Target, an immunity protein 45 domain-containing protein: MKLVDCNMDWFPHGTVFRLPGKYPYENLVDFMVYDPAITDRGQGLMVSSGYKAGLILVLLPKESSTKGDLYRHSIEKNWLIKNWSQWVYPECPVSEVYVSEGYNAEPISMALT

Starting antibody Fv: VH: EVQLVQSGAEVKKPGASVKVSCKASGYTFTSYWIYWVRQAPGQGLEWIGEIDPGDGSANFNEKFKSRATLTVDTSTSTAYLELSSLRSEDTAVYYCARLTEHSYWGQGTLVTVSS VL: DIQMTQSPSSLSASVGDRVTITCKASQNVHSMLAWFQQKPGKAPKGLIYSASILFSGVPSRFSGSGSGTDFTLTISSLQPEDFATYYCQQGYGEDYTFGQGTKVEIK

Folding the sequences together gives this model.
Amino acid sequence: MKLVDCNMDWFPHGTVFRLPGKYPYENLVDFMVYDPAITDRGQGLMVSSGYKAGLILVLLPKESSTKGDLYRHSIEKNWLIKNWSQWVYPECPVSEVYVSEGYNAEPISMALT
Amino acid sequence: EVQLVQSGAEVKKPGASVKVSCKASGYTFTSYWIYWVRQAPGQGLEWIGEIDPGDGSANFNEKFKSRATLTVDTSTSTAYLELSSLRSEDTAVYYCARLTEHSYWGQGTLVTVSS
Amino acid sequence: DIQMTQSPSSLSASVGDRVTITCKASQNVHSMLAWFQQKPGKAPKGLIYSASILFSGVPSRFSGSGSGTDFTLTISSLQPEDFATYYCQQGYGEDYTFGQGTKVEIK
């Protein structure tokens, strides 16, 4: 589902943004929301796909996060849309970004042979 | 040592206001939000709101938004909850808390609203 | 408004029992869920935040799991000090809402 059209108001850790990438990324690149564990910053985005997987893309400012200390582990949708060009990836318009709640992994089957 | 010390019990009449204080010590007051929760006798917990002492921004439970005010005084490291237009159903113990990876709570303040 | 429904409302258990308490949200709250413990006459105590992360100083016999709408608090081996009321709270909505509570009593 597209980021601009989704019904989520906040994006917690593990949320994945998939979008068209330009060099040095592949034609599709994933950015994942993560906890930078830094008290004077908001959430982080890391590259979670391709050759650059594990690269810290950006540490977002404190105002990008949901309010309150107990539940402040999410990026506010409206802030992210408004600030995408300045803070995240201006090479892709925010209208072309897709969002998912995270990666799904299938359980390991005991019947594997 | 982190401590949150609340003001004493209050008895109020319907229609009055009450102001509960929560004095913080043992940490940098402006770096952490203060949460407010209440519990009516024999009932469960109810979130009232939260305030950032750093800039005074606050979030409220919609149920209380028209009657509740959250403020801070950074010079005394004290947070305040004021609840106006009191009703008998506002009778409860009121708690302040600082909740991050640590759970620090005030001792509670009983507010009794009776005619 | 997001409603949180706990099950069971009460249970009786013996020291050493494995206890599970569930919390169901009326809509997706992702992992923005916390668990609290409260003993009579005392302030609540945080146990779990972000659905599965222990608050500092909480014993490892406590664990939380789930995401979205269905959450579980587990006590792997109940101790005498664990007899209390347990509440979940969601923090995804603009109104943070608690479940109605689950009382854990001595059998």

The site centres on a target loop running from Thr66 to His73. The starting heavy chain (HC) meets Lys67 through Leu70, while the light chain (LC) surrounds Tyr71 and reaches a second patch at Met8, Trp10, Pro12 and Glu101. Antibody residues are marked HC or LC and numbered sequentially along each chain; unmarked residues belong to the target. All structures and binding effects here are computed, and none is measured. Each design is compared with the baseline, the best design so far.

## Design 1

HC Ser31 and HC Tyr32 only graze Asp69. True or false: the HC S31D/Y32D variant is predicted to bind less tightly than the starting antibody.

Prediction: False; it binds more tightly and becomes the baseline. HC Asp31 makes no lasting contact, and HC Asp32 sits near the like-charged Asp69, so neither explains the gain directly. It may come from new hydrogen bonds elsewhere, from HC Glu50 and HC Asn59 to the backbones of Gly68 and Thr66.

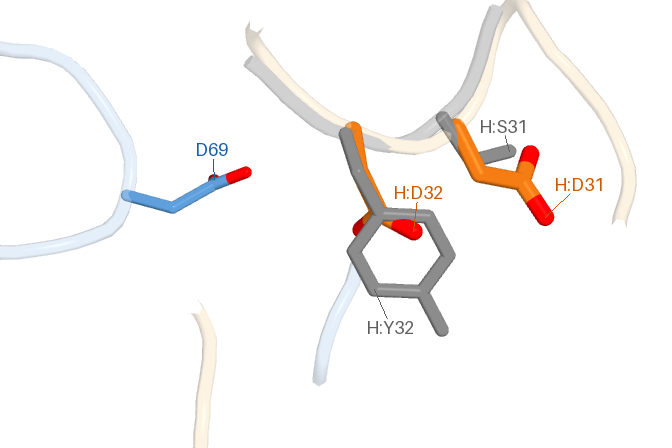
HC S31D/Y32D beside Asp69, with old side chains gray, new ones orange and target residues blue. The close-ups each come from a single predicted structure, whose polar contacts are dashed; the text follows the consensus of the predictions, so the two can differ.

## Design 2

HC Leu99 rests against Leu70, LC Ser50 brushes His73, and the LC Gly91 backbone hydrogen-bonds to Lys67. Does modelled binding survive HC L99I with LC S50N/G91R intact?

Prediction: No, it weakens sharply, and no reliable complex emerges. Arginine may not fit where glycine approaches the loop, though the three edits cannot be separated.

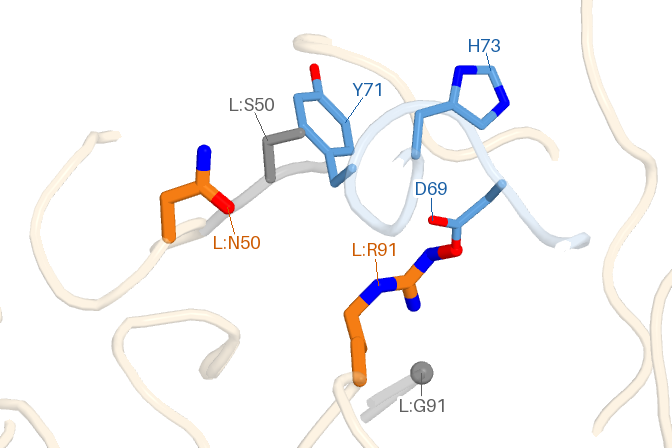
LC S50N/G91R with Asp69, Tyr71 and His73.

## Design 3

HC Leu99 touches Leu70, LC Asn28 hydrogen-bonds to Glu101, and LC Met32 lies against Lys67, Tyr71 and Ser74. Good or bad for predicted binding: HC L99Y with LC N28W/M32T?

Prediction: Bad. HC Tyr99 still meets Leu70, and LC Trp28 trades the hydrogen bond for packing against Met8 and Glu101. The shorter LC Thr32 reaches only Tyr71, which may contribute to the decline.

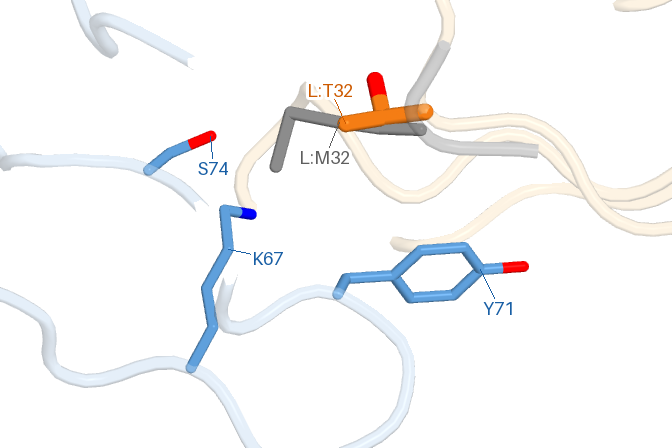
LC M32T with Lys67, Tyr71 and Ser74.

## Design 4

HC Leu99, in CDR-H3, makes a hydrophobic contact with Leu70. With HC L99W alone, would you expect a stronger or weaker binder?

Prediction: Much weaker, with no dependable binding position. The rigid indole is probably too large for a space that suits leucine.

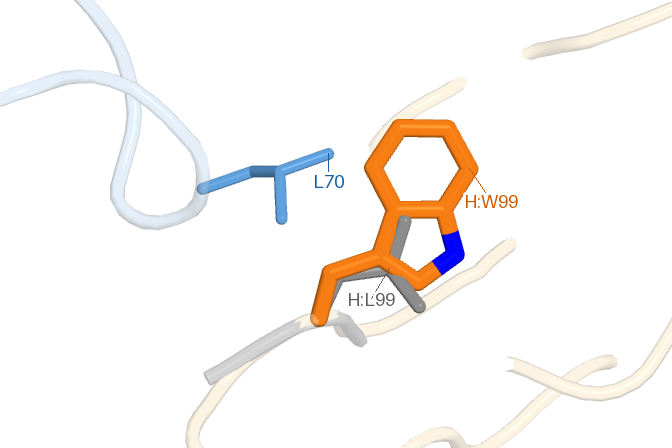
HC L99W laid onto the baseline pose, beside Leu70.

## Design 5

LC Tyr49 grazes Leu70, LC Gln89 packs and hydrogen-bonds with Tyr71, and LC Gly91 bonds to Lys67. True or false: with LC Y49H/Q89R/G91R, predicted binding falls short of the baseline.

Prediction: True, by a wide margin, and the antibody's placement becomes uncertain. Two arginines could crowd Tyr71 and repel Lys67.

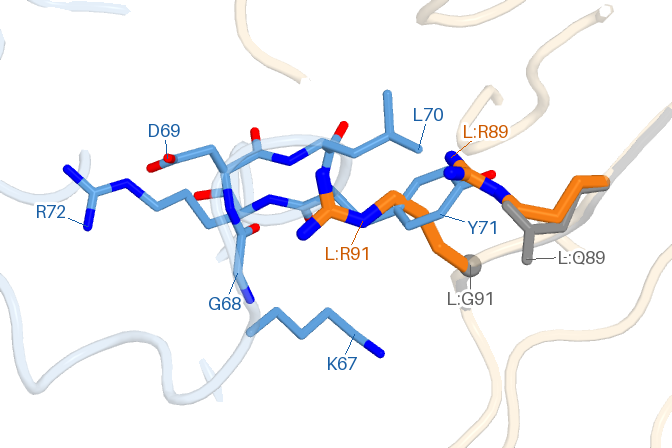
LC Q89R/G91R laid onto the baseline pose, with Lys67 through Arg72.

## Design 6

In CDR-L1, LC Asn28 bonds to Glu101, LC His30 contacts Met8, Pro12 and Glu101, and LC Leu33 skims Tyr71. Judge LC N28R/H30N/L33D: does computed binding drop?

Prediction: Yes, steeply, leaving no trustworthy structure. One possibility is that aspartate, replacing a normally buried leucine, unsettles this antibody loop.

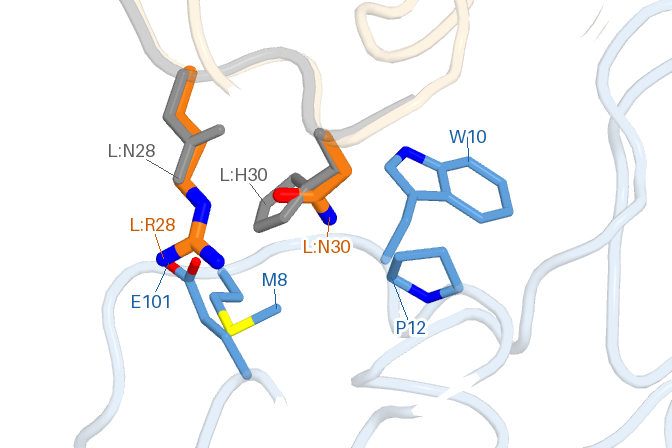
LC N28R/H30N laid onto the baseline pose, with Met8, Trp10, Pro12 and Glu101.

## Design 7

HC Glu50 bonds to the Gly68 backbone, HC Asp52 has no regular target partner, and LC His30 covers the Met8 patch. True or false: HC E50L/D52Q with LC H30Y is expected to bind less tightly than the baseline.

Prediction: True, far less tightly, with no clear docking arrangement. Leucine's side chain cannot keep the bond to Gly68, which may be part of the cause.

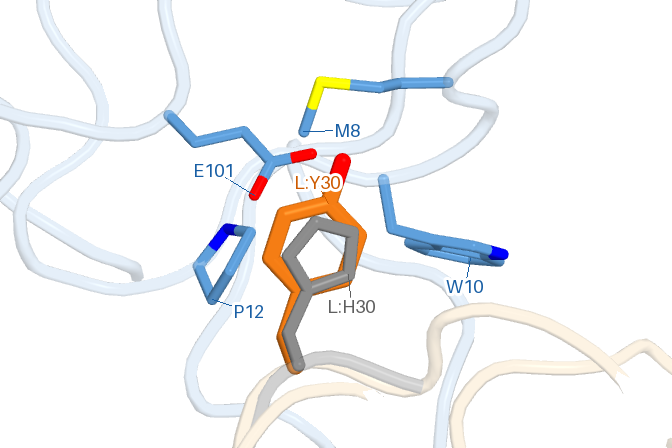
LC H30Y laid onto the baseline pose, with Met8, Trp10, Pro12 and Glu101.

## Design 8

LC Tyr96, in CDR-L3, lies against Tyr71. Does predicted binding survive LC Y96K intact?

Prediction: No, it weakens greatly, and no convincing complex forms. Flexible, charged lysine is probably a poor substitute for an aromatic wall beside Tyr71.

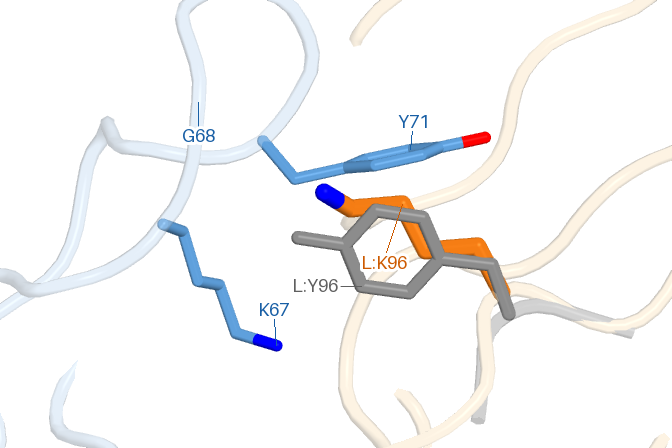
LC Y96K laid onto the baseline pose, with Lys67, Gly68 and Tyr71.

## Design 9

LC His30 touches Met8, Pro12 and Glu101, while LC Gly91 holds Lys67 through its backbone. Good or bad for modelled binding: LC H30F/G91L?

Prediction: Very bad, and the new contacts are too uncertain to read. Bulk in place of glycine is again a suspect, though phenylalanine may share the blame.

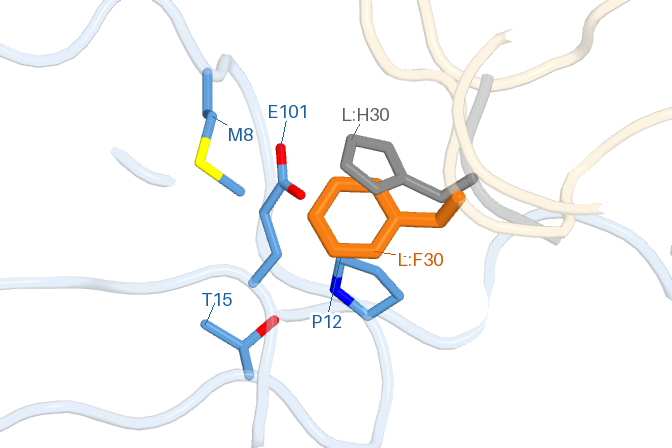
LC H30F with Met8, Pro12, Thr15 and Glu101.

## Design 10

HC Thr100 sits against Asp69, and LC Ser50 just reaches His73. Would you expect HC T100Y with LC S50Q to give a stronger or weaker binder?

Prediction: Much weaker, without a reliable pose. Both side chains grow, so either might crowd the target loop.

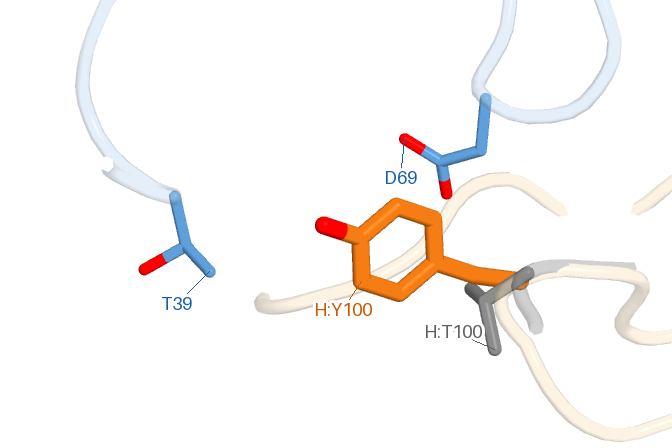
HC T100Y laid onto the baseline pose, with Thr39 and Asp69.

## Design 11

HC Asn59 bonds to the Thr66 backbone, while Tyr71 is touched lightly by LC Gln90 and more fully by LC Tyr96. True or false: with HC N59D and LC Q90Y/Y96D, computed binding falls below the baseline.

Prediction: True, far below, and the complex is poorly defined. Losing the ring of LC Tyr96 is a plausible cause, as in design 8.

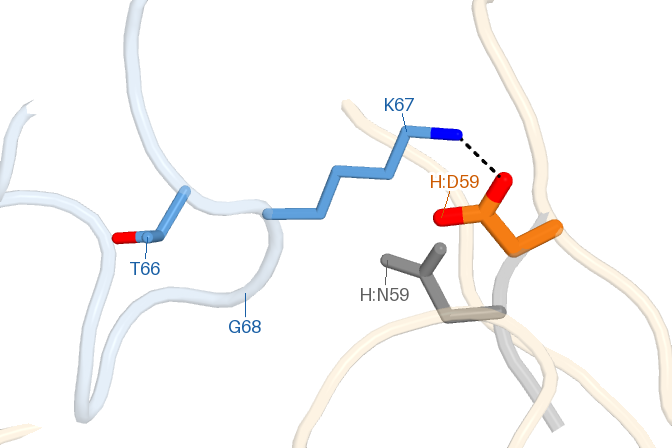
HC N59D with Thr66, Lys67 and Gly68.

## Design 12

LC His30 rests on Met8, Pro12 and Glu101. Judge LC H30Q: does predicted binding drop?

Prediction: No, it climbs, and this becomes the baseline. LC Gln30 packs against Met8 and Trp10 and hydrogen-bonds to the backbones of Asp9 and Trp10. Its flexible amide seems well placed to reach that main chain, outweighing losses that include the bond from LC Asn28 to Glu101.

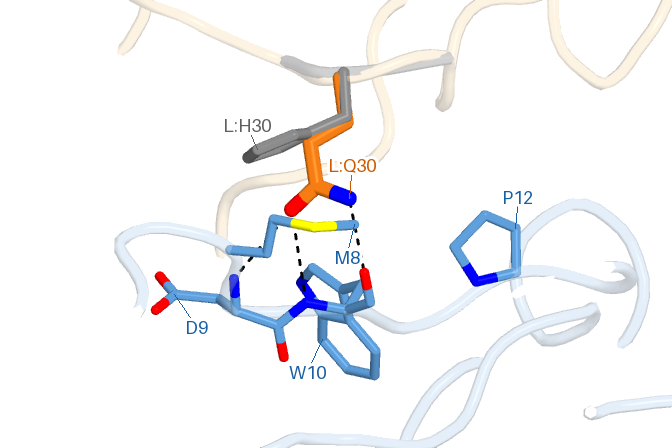
LC H30Q with Met8, Asp9, Trp10 and Pro12, the earlier antibody laid onto the variant's pose.

## Design 13

HC Asp32 lies near Asp69, HC Thr100 touches it, and LC Gln30 bonds to Asp9 and Trp10. True or false: HC D32H/T100D with LC Q30Y is predicted to bind less tightly than the baseline.

Prediction: True. HC His32 removes one like-charge pairing with Asp69, but HC Asp100 creates another. LC Tyr30 contacts Met8, Pro12 and Glu101 without glutamine's backbone bonds, which is probably costly.

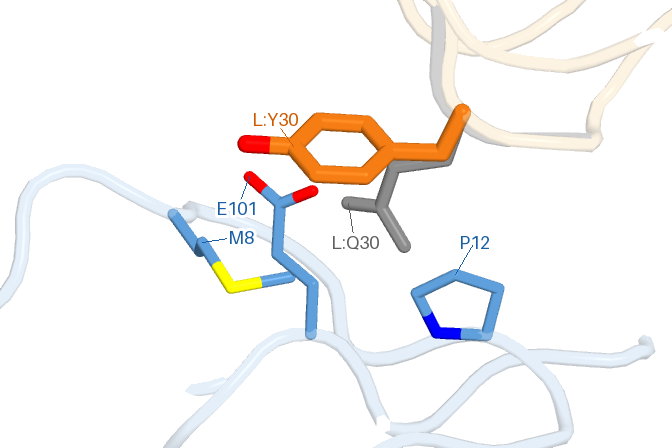
LC Q30Y with Met8, Pro12 and Glu101, the earlier antibody laid onto the variant's pose.

## Design 14

HC Thr100 contacts Asp69, framework residue LC Tyr49 now meets His73, and the LC Gly93 backbone bonds to Lys67. Does modelled binding survive HC T100L with LC Y49H/G93D intact?

Prediction: Yes, and it improves, so all three edits join the baseline. Each new residue keeps its predecessor's contact. LC Phe55 gains packing against Leu70 and LC Tyr92 a backbone bond to Trp10, while HC Leu99 loses its backbone bond to Leu70. A subtle resettling may explain the gain, but no single edit can be credited.

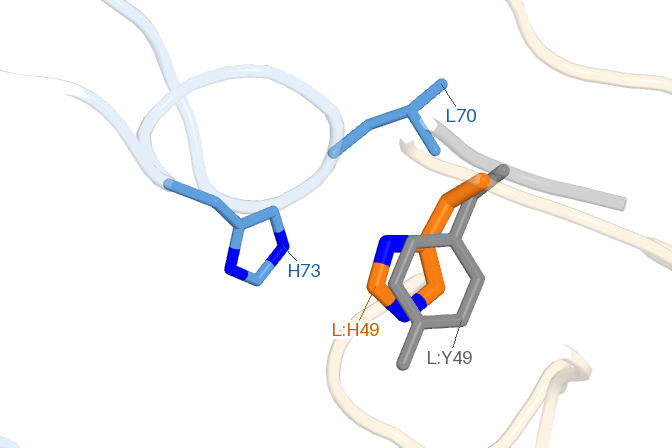
LC Y49H with Leu70 and His73.

## Design 15

HC Trp33 spans Lys67, Gly68 and Asp69, and LC Gln30 bonds to Asp9 and Trp10. Good or bad for computed binding: HC W33Y with LC Q30N?

Prediction: Very bad, with no credible placement on the target. Both replacements are similar in chemistry but smaller, suggesting that reach matters at one or both positions.

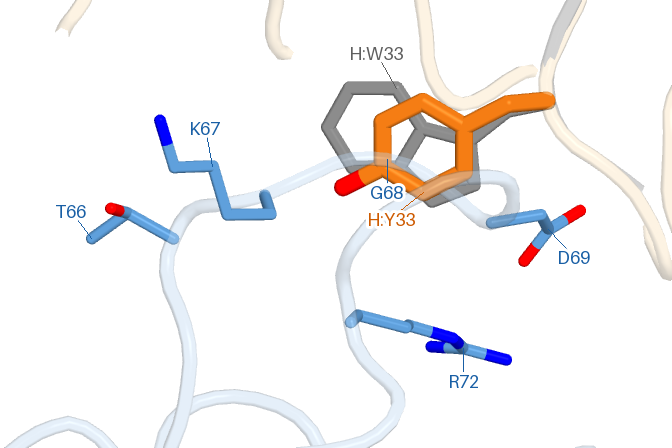
HC W33Y laid onto the baseline pose, with Thr66 through Asp69 and Arg72.

## Design 16

LC His49 touches His73, and LC Tyr96 lies against both Lys67 and Tyr71. Would you expect LC H49F/Y96K to give a stronger or weaker binder?

Prediction: Much weaker. LC Phe49 keeps His73, but LC Lys96 retains only Tyr71, and Lys67 also loses its contacts with HC Trp33 and LC Asp93. Repulsion between the lysines is plausible and fits design 8.

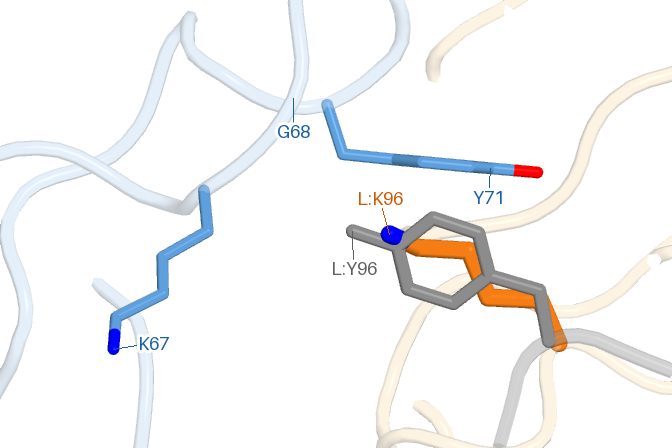
LC Y96K with Lys67, Gly68 and Tyr71.

## Design 17

HC Asn59 bonds to Thr66, LC Leu33 grazes Tyr71, and LC Gly91 bonds to Lys67. Judge HC N59G with LC L33A/G91S: does predicted binding drop?

Prediction: Yes, heavily. HC Gly59 and LC Ala33 make no persistent contact, and LC Ser91 touches Tyr71 instead of bonding to Lys67. HC Glu50 also releases Gly68, so the loss of several hydrogen bonds along the loop is a likely cause.

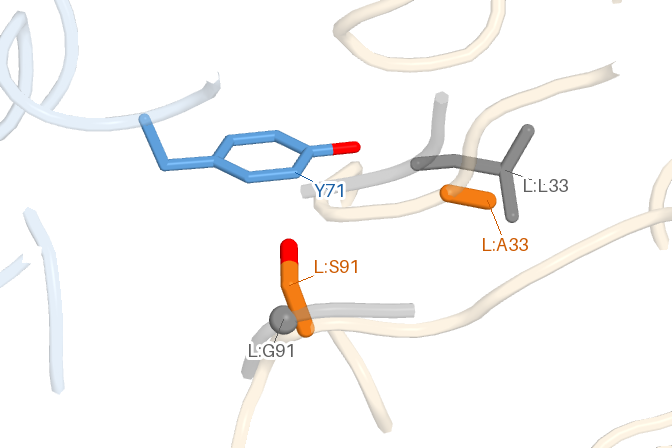
LC L33A/G91S beside Tyr71.

## What the target wants

Design 14 is the best overall and is predicted to bind far better than the start, with a confidently modelled interface. It carries HC S31D/Y32D/T100L and LC H30Q/Y49H/G93D.

Final sequence: VH: EVQLVQSGAEVKKPGASVKVSCKASGYTFTDDWIYWVRQAPGQGLEWIGEIDPGDGSANFNEKFKSRATLTVDTSTSTAYLELSSLRSEDTAVYYCARLLEHSYWGQGTLVTVSS VL: DIQMTQSPSSLSASVGDRVTITCKASQNVQSMLAWFQQKPGKAPKGLIHSASILFSGVPSRFSGSGSGTDFTLTISSLQPEDFATYYCQQGYDEDYTFGQGTKVEIK

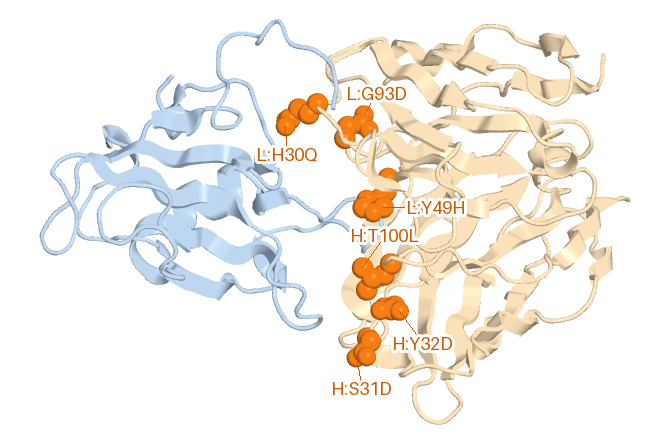
The final complex, with the target pale blue, the antibody pale orange and side chains that differ from the start as orange spheres.

The predictions favor a close fit around the target's Thr66 to His73 loop. Leu70 takes hydrophobic neighbours in HC Tyr35, HC Leu99 and LC Phe55, while Tyr71 takes the ring of LC Tyr96, the amide of LC Gln89 and packing from LC Met32 and LC Ala34. The broad HC Trp33 covers Lys67 through Asp69. Polar HC Glu50 and HC Asn59 hold the loop's main chain, and the backbone of LC positions 91 to 93 holds Lys67. At the second patch, the favored residue is LC Gln30, the only gain traced to a single edit, with LC Tyr92 also engaging Asp9 and Trp10.

The predictions argue most directly against tryptophan at HC 99 and lysine at LC 96. Every design replacing LC Gly91 also fares much worse, although always alongside other edits, so glycine is the safer choice there.